The target is a DUF7344 domain-containing protein from Halobacteriales.

Target sequence: MSNEHAPTGGEGTATDAPPSAVNGRSIDIDGLFEVLADRHRRRVLEYLGGTDDGVAAFSELVEHVAESDGDSTDDHGRVEVDLHHNHLPKLDDENLVEYDSRSKTVRYRAGPAVGEWVEFARSYESGRRRQ

Starting minibinder sequence: SSELELVRRFFDRFEELEDEDPERAYRELDEFLEEYIRSPYARRIRRIIRREARRQSLEEALEFQAIMLLMLIRILAEEEAAQ

In silico complex, binder last:
């Protein structure tokens, strides 16, 4: 029936809208907001989502994150330690990346919904010109 | 759609207040979510904001708060469209 007067959108909303079970990955809203709370984690997901094969060397991520901050207070060493010990393990635990610390390779595992939220956040950041 | 309109209106105030009195903007978001938003997102967002504040400058916290308000607006709008 093409008539949608009764709100059956609960299924559609859960599938097409802000996720509770989108793309085979079950990340609730709490988990999504938590992952996106840190600027460096957003930069990692953004970079990986933009690669052709979804794969990056750890050193590429360190360079991207450090350069994206736009200042030198976050030197590469500090970024490297944080990515290795905190952010990549956290993203791996959430099944958003696969981090092989021996080969220093990171594979993007996030689905389209997470990617859309990352892009949404970046769009706001790019348009923001606070004094 | 009264929650959606409330969040949209608060976001406009939040952006103005962020420029004028950023510490007040930070506090007013918490109060707004507690008093006006019934969805379960309010409590979850407030918890995340408080936890992350220990690791963030005020500027970083306000950036994340703005992003979360916009995400909330999108969530509420999509829920209304699906009804």
């Amino acid at each position: 029936m093409s008539n949608e007067h009764a709100p059956t959108g609960g299924e559609g909303t859960a599938t097409d809208a802000p996720p509770s079970a989108v793309n085979g990955r079950s990340i609730d809203i709490d988990g999504l907001f938590e992952v996106l709370a840190d600027r460096h984690r957003r930069r990692v997901l953004e970079y990986l989502g933009g690669t052709d094969d979804g794969v990056a060397a750890f050193s590429e991520l360190v360079e991207h994150v450090a350069e994206s901050d736009g200042d030198s207070t976050d030197d590469h060493g500090r970024v490297e330690v944080d990515l290795h010990h905190n952010h990549l393990p956290k993203l791996d635990d959430e099944n958003l990346v696969e981090y092989d610390s021996r080969s220093k390779t990171v594979r993007y595992r996030a689905g389209p919904a997470v990617g859309e939220w990352v892009e949404f956040a970046r769009s706001y950041e790019s348009g923001r010109r606070r004094q | 759609s009264s929650e959606l309109e409330l969040v949209r209106r608060f976001f406009d105030r939040f952006e103005e207040l962020e420029d004028e009195d950023p510490e007040r903007a930070y506090r007013e978001l918490d109060e707004f979510l507690e008093e006006y938003i019934r969805s379960p997102y309010a409590r979850r967002i407030r918890r995340i904001i408080r936890r992350e504040a220990r690791r963030q400058s005020l500027e970083e916290a306000l950036e994340f708060q703005a992003i979360m308000l916009l995400m909330l607006i999108r969530i509420l709008a999509e829920e209304e469209a699906a009804q």

All structures and binding effects described here are inferred by computation, and none has been measured.

Trial 1 makes the substitution E63V in the starting design, and the variant is expected to be a much weaker binder. E63, on the binder's fourth helix, forms salt bridges with target R39 and R42 despite lying close to the target's acidic E125. With valine there, the complex cannot be modelled reliably. The missing negative charge is a plausible cause, and the starting design remains the current lead.

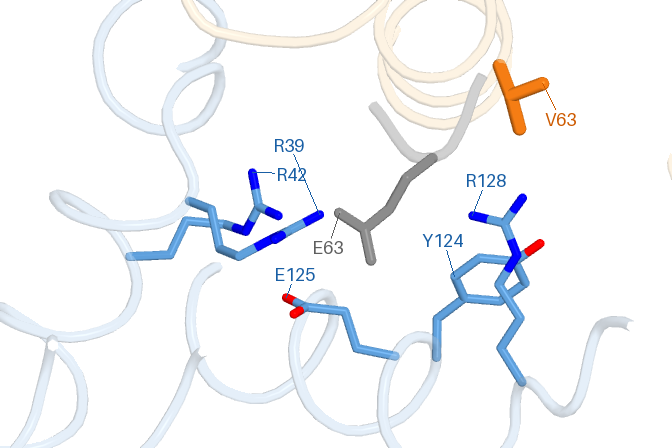
E63V, with the variant overlaid on the earlier pose, showing the old side chain in gray, the new one in orange and target R39, R42, Y124, E125 and R128 in blue. Each close-up shows one of several predicted models, with close polar atoms joined by dashes; the text goes by what most predictions agree on, which may be fewer bonds.

In trial 2, A66G comes out far ahead in the prediction. A66, also on helix 4, rests against target Y124, whereas glycine only grazes the ring, and binder E63 gains a salt bridge with target R128. Glycine usually costs helix stability, but removing the methyl group may let this helix settle more favorably against the target. The variant becomes the current lead.

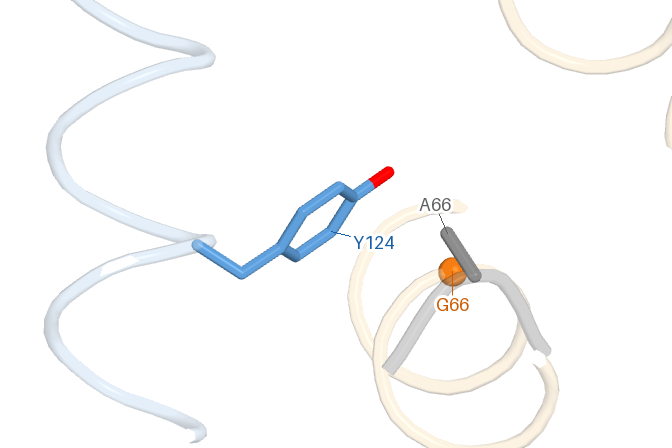
A66G beside target Y124.

Trial 3 combines Y41H and E59D, and the modelled interface improves. On helix 3, histidine keeps the tyrosine's contacts with target I29 and F33 and adds a hydrogen bond to target D30. On helix 4, the shorter aspartate preserves the salt bridges to target R39 and R128, while binder E63 now also lies against R128. The new hydrogen bond may help, though neither substitution is tested alone. Both are carried forward.

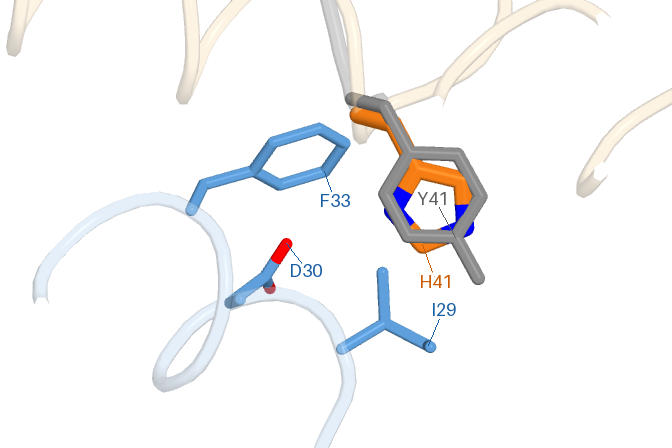
Y41H with target I29, D30 and F33.

Trial 4 introduces I45M, D59L, E63M and I67L, giving a much poorer predicted binder. M45 still meets target F33, and L67 keeps target A121 and Y124 while exchanging R42 and E125 for F120. The larger change is electrostatic: L59 has no consistent partner, and M63 touches the target but cannot replace glutamate's salt bridges to R39, R42, R128 and R129. Stripping both acids from this arginine-rich patch probably contributes, and the current lead is kept.

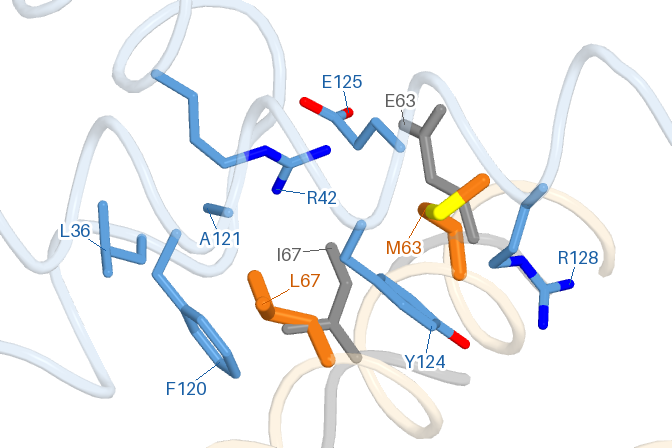
E63M and I67L among target L36, R42, F120, A121, Y124, E125 and R128.

With F14L, R44E, E63S and I67V in trial 5, the modelled interface deteriorates sharply. Serine at 63 makes only glancing contacts and no salt bridges, and the smaller V67 no longer reaches target R42 or E125. E44 brings a negative charge near target E34, and L14 loses a faint contact with target Y124. Binder Q56 also gives up its hydrogen bond to the backbone of target A37, and binder D59 its bridge to R39. Any of these could matter, and the set is dropped.

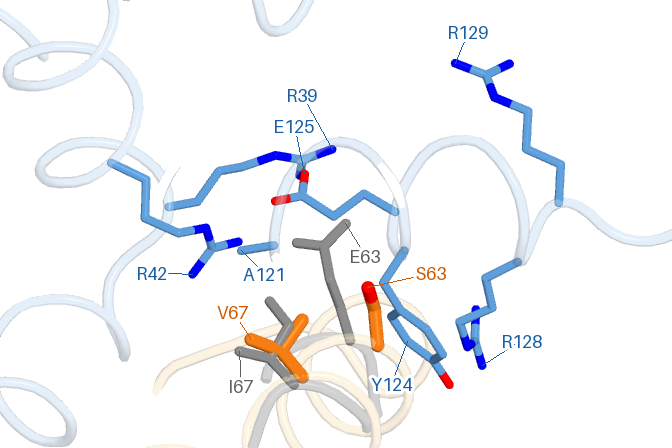
E63S and I67V with target R39, R42, A121, Y124, E125, R128 and R129.

Q56H, in trial 6, leaves predicted binding about the same. This residue, in the loop between helices 3 and 4, trades its hydrogen bond to the backbone of target A37 for one to target D38, and binder E60 gains a salt bridge with target R39. One polar contact seems to stand in for another, and the current lead keeps Q56.

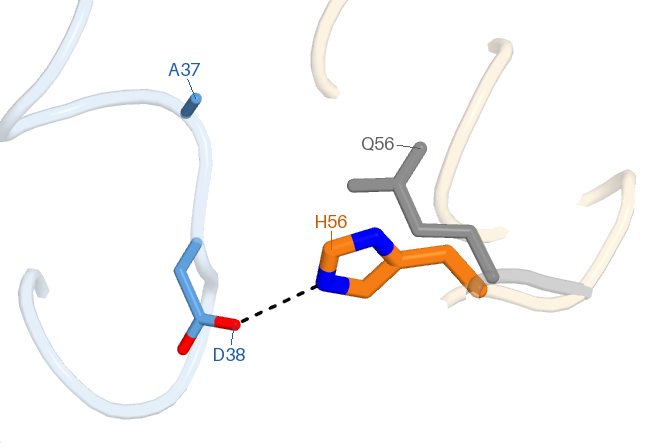
Q56H beside target A37 and D38.

Trial 7 brings together E18F, R44H, R55M and L70Q, and the variant comes out roughly level in the prediction. On helix 1, F18 lies against target R128 without the former salt bridge, but binder E15 picks up that bridge and a hydrogen bond to target Y124. H44 adds a hydrogen bond to the backbone of target D30, M55 loses only marginal contacts, and Q70 meets target F120 and Y124 as leucine does. Binder D59 loses its bridge to R128, so gains and losses may cancel. None of the substitutions is retained.

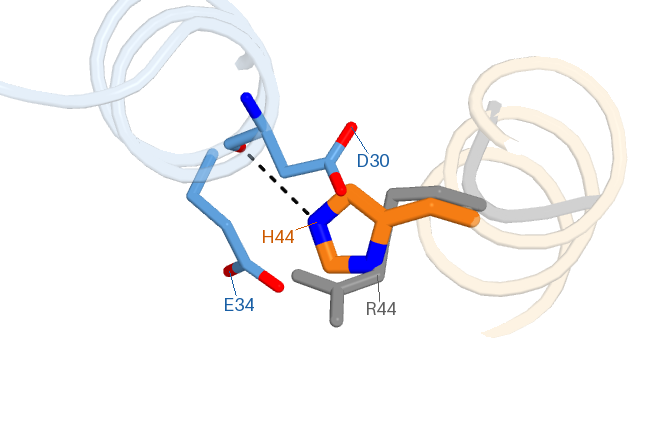
R44H near target D30 and E34.

In trial 8, M71V is predicted to weaken binding greatly. M71 reaches from helix 4 into a hydrophobic patch made by target L32, F33, L36 and W117. Valine keeps the aromatic partners but falls short of the leucines, suggesting that this site needs methionine's long, flexible side chain. M71 stays.

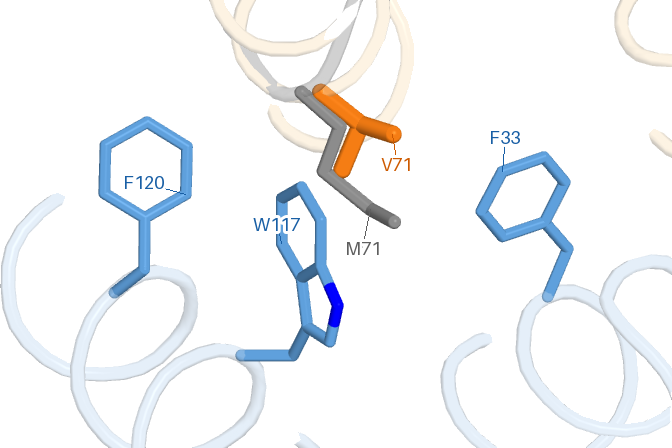
M71V, with the old binder overlaid on the new pose, beside target F33, W117 and F120.

Trial 9 pairs Q56H with I67W and comes out far behind in the prediction. Tryptophan keeps target A121 and Y124 and gains L36, but loses R42 and E125. H56 now lacks a stable partner, and binder D59 loses its bridge to target R39. Since Q56H alone makes little difference, I67W is the likelier cause, perhaps because its large ring displaces the helix. The current lead is unchanged.

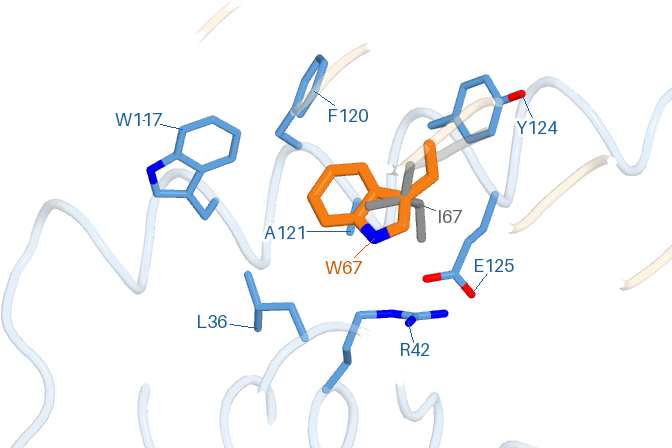
I67W among target L36, R42, W117, F120, A121, Y124 and E125.

Trial 10 makes E63D, F64M, M68L and I73V, which together are predicted to strengthen binding. D63 keeps salt bridges to target R128 and R129 but gives up those to R39 and R42, while binder E60 comes to rest against R39. M64 still covers target A37, L68 still meets target F33, and position 73 has no regular target contact before or after. These contacts do not clearly explain the gain or single out a substitution. All four enter the current lead.

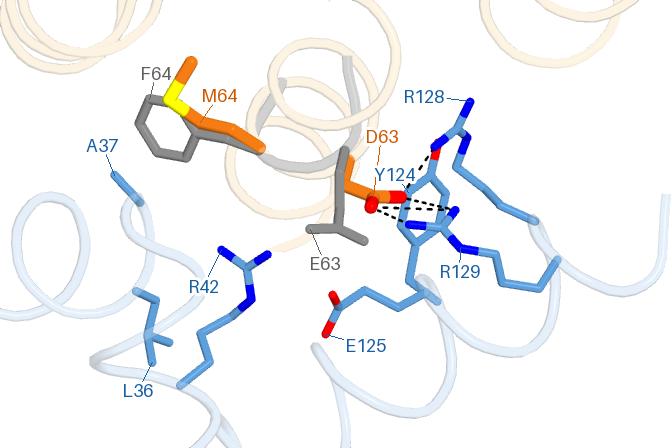
E63D and F64M with target L36, A37, R42, Y124, E125, R128 and R129.

The trial 11 variant, with R51Y, D59A, L62M and L72D, is expected to be a far weaker binder. No dependable arrangement of the complex emerges, so only the old contacts offer clues. R51 pairs with target E34, D59 with target R128 and R129, and L62 lies along R128. L72 does not consistently touch the target, but an aspartate there could disturb the binder's own fold. Lost salt bridges and poorer folding are both possible causes, and the variant is set aside.

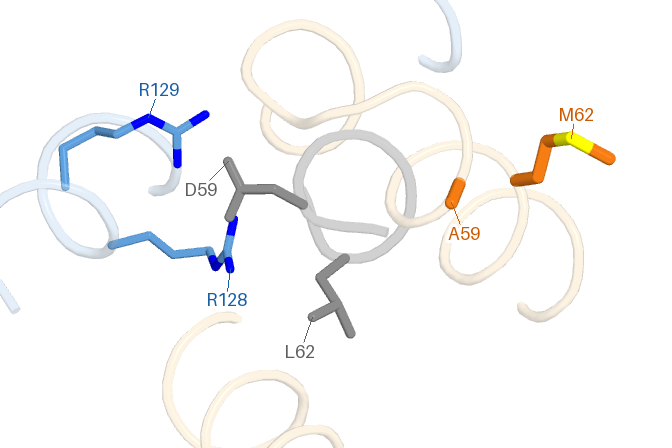
L62M and D59A, with the variant overlaid on the earlier pose, near target R128 and R129.

Trial 12 tests F14R, E18M, D19N and L70S, with little change in predicted binding. Positions 14 and 19 remain peripheral, brushing target Y124 and Q131 respectively. M18 stays against target R128 but loses the salt bridge and a hydrogen bond to Y124, which binder E15 now supplies instead. S70 touches F120 but no longer Y124, and binder R74 loses its bridge to target E116. These positions appear tolerant, but nothing is carried forward.

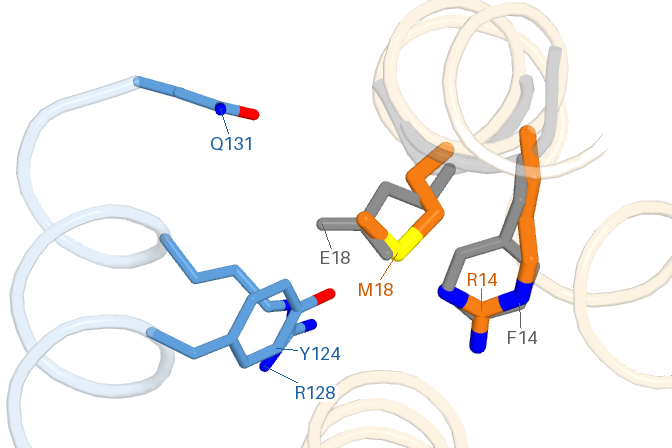
E18M and F14R with target Y124, R128 and Q131.

R44K, in trial 13, gives a predicted binder about as good as the current lead. Lysine keeps the contact with target D30 and adds a salt bridge to target E34. Either basic side chain seems to suit this acidic edge, and the extra bridge brings no evident benefit. R44 is retained.

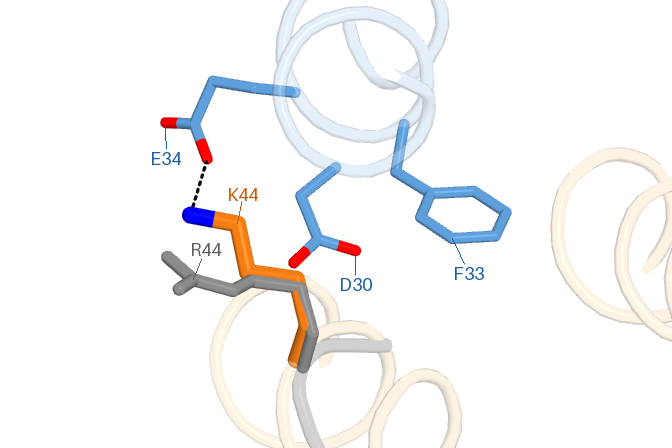
R44K beside target D30, F33 and E34.

For F14I, E15Y, H41M and I48R in trial 14, the modelled interface deteriorates badly. On helix 1, I14 loses its slight contact with target Y124, and Y15 moves onto target G127 and R128. On helix 3, M41 shifts from target F33 to D30, while R48 abandons isoleucine's contacts with F33 and E34 and sits near the target's like-charged R41. Binder R44 and R51 also lose their partners, D30 and E34. Helix 3 appears to be dislodged, plausibly by the new charge at 48, although that substitution is not isolated. The current lead stands.

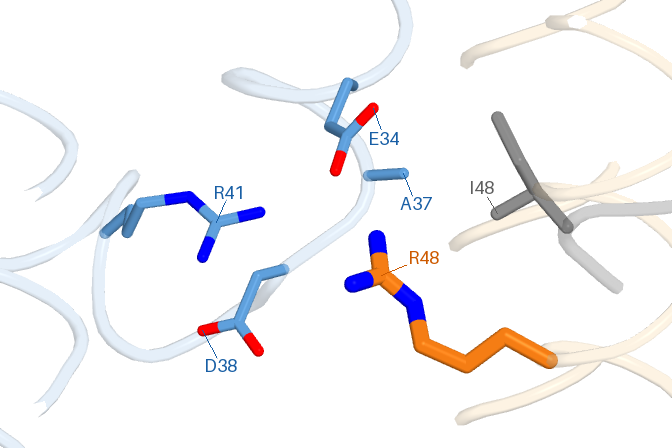
I48R, with the old binder overlaid on the new pose, near target E34, A37, D38 and R41.

Trial 15 applies D19R, P22G, D63E and L70A, and the modelled interface is about as good as before. Glutamate at 63 regains bridges to target R39 and R42, keeps R129 and loses the bridge to R128, suggesting that either acid can serve. R19 leans on target Q131, and G22, like the proline, has no lasting target contact. A70 keeps only target F120, and the bridge from binder R74 to target E116 again disappears. The substitutions are not adopted.

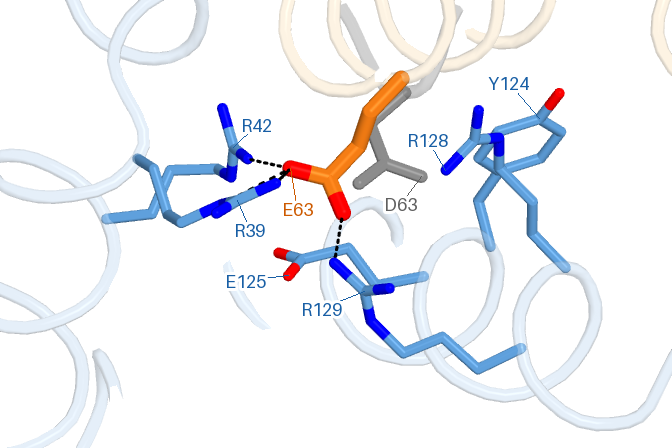
D63E with target R39, R42, Y124, E125, R128 and R129.

Trial 16, with R44L, D63Y, G66L and M71I, yields a much poorer predicted binder. Y63 touches target E125 but forms no salt bridges, L66 puts bulk back against target Y124, and I71 fails to reach target L32. L44 adds a contact with target F33, but binder Q56 loses its hydrogen bond to A37 and binder D59 its bridge to R128. The changes at 63, 66 and 71 all echo earlier single-substitution results, though their shares cannot be separated. The current lead is kept.

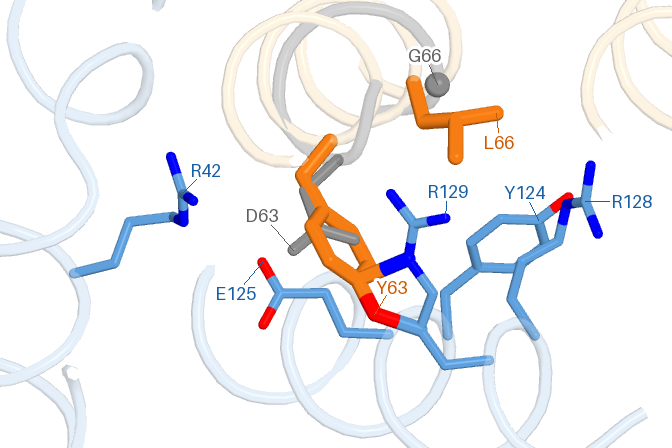
D63Y and G66L near target R42, Y124, E125, R128 and R129.

In trial 17, F11M, E18S, M64F and E78K fall well behind in the prediction. M11 still meets target Y124, F64 touches target L36 as well as A37, and K78 forms a hydrogen bond to the backbone of target D16. S18 loses its hold on both Y124 and R128, whereas the larger replacements tried there stay against R128. Binder L70 also leaves Y124, and binder R74 loses its bridge to E116. A looser grip around Y124 and R128 may contribute, but the cause is uncertain. The set is discarded.

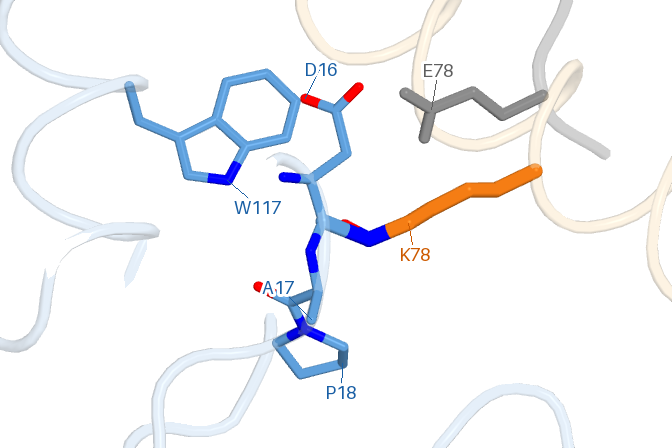
E78K beside target D16, A17, P18 and W117.

Trial 18 makes R74Q, and predicted binding is essentially unchanged. Glutamine loses the salt bridge to target E116 but stays against W117 and meets target P18 and P19. Binder I67 loses contact with Y124 and E125, and binder I75 with W117. As in trials 12 and 15, the E116 bridge appears dispensable. R74 remains.

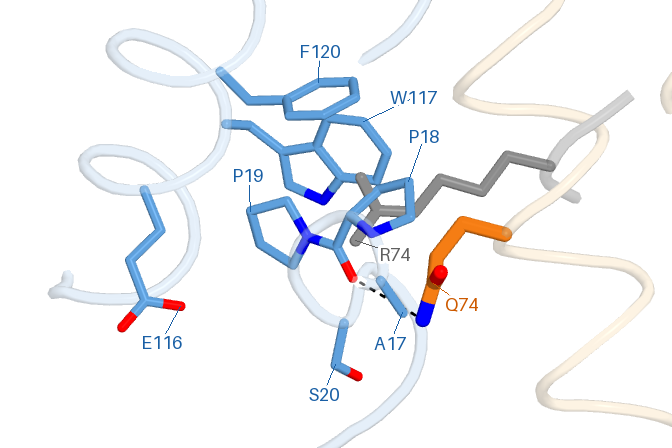
R74Q with target A17, P18, P19, S20, E116, W117 and F120.

The best design overall is the one from trial 10, carrying Y41H, E59D, E63D, F64M, A66G, M68L and I73V. It is expected to be a much stronger binder than the starting design, and its interface is modelled with confidence.

Final sequence: SSELELVRRFFDRFEELEDEDPERAYRELDEFLEEYIRSPHARRIRRIIRREARRQSLDEALDMQGILLLMLVRILAEEEAAQ

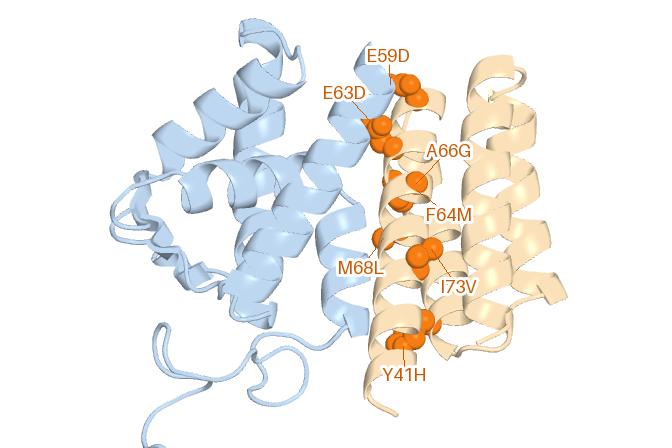
The final complex, with the target in pale blue, the binder in pale orange and the side chains that differ from the start as orange spheres.

Against this target, the predictions favor a hydrophobic center flanked by complementary charges, carried mainly by binder helices 3 and 4. Binder M71 spans target L32, F33, L36 and W117, with I45, I48, L68 and I75 gathered around F33. Shorter, branched residues at 71 fare poorly, as does every variant that replaces I67, which lies against target A121 and Y124. Position 66 does best as glycine, apparently leaving room for Y124.

The target's R39, R42, R128 and R129 favor acids at binder positions 59 and 63, where aspartate and glutamate both serve and every variant with an uncharged replacement falls far behind in the prediction. Near target D30 and E34, the models favor histidine at 41, a basic residue or histidine at 44, and arginine at 51, although much of this evidence comes from combined substitutions. An acid at 44 or an arginine at 48 places like charges together and is best avoided. Binder positions 19, 56, 70 and 74 tolerate the replacements tried in at least some settings, but those changes bring no predicted gain.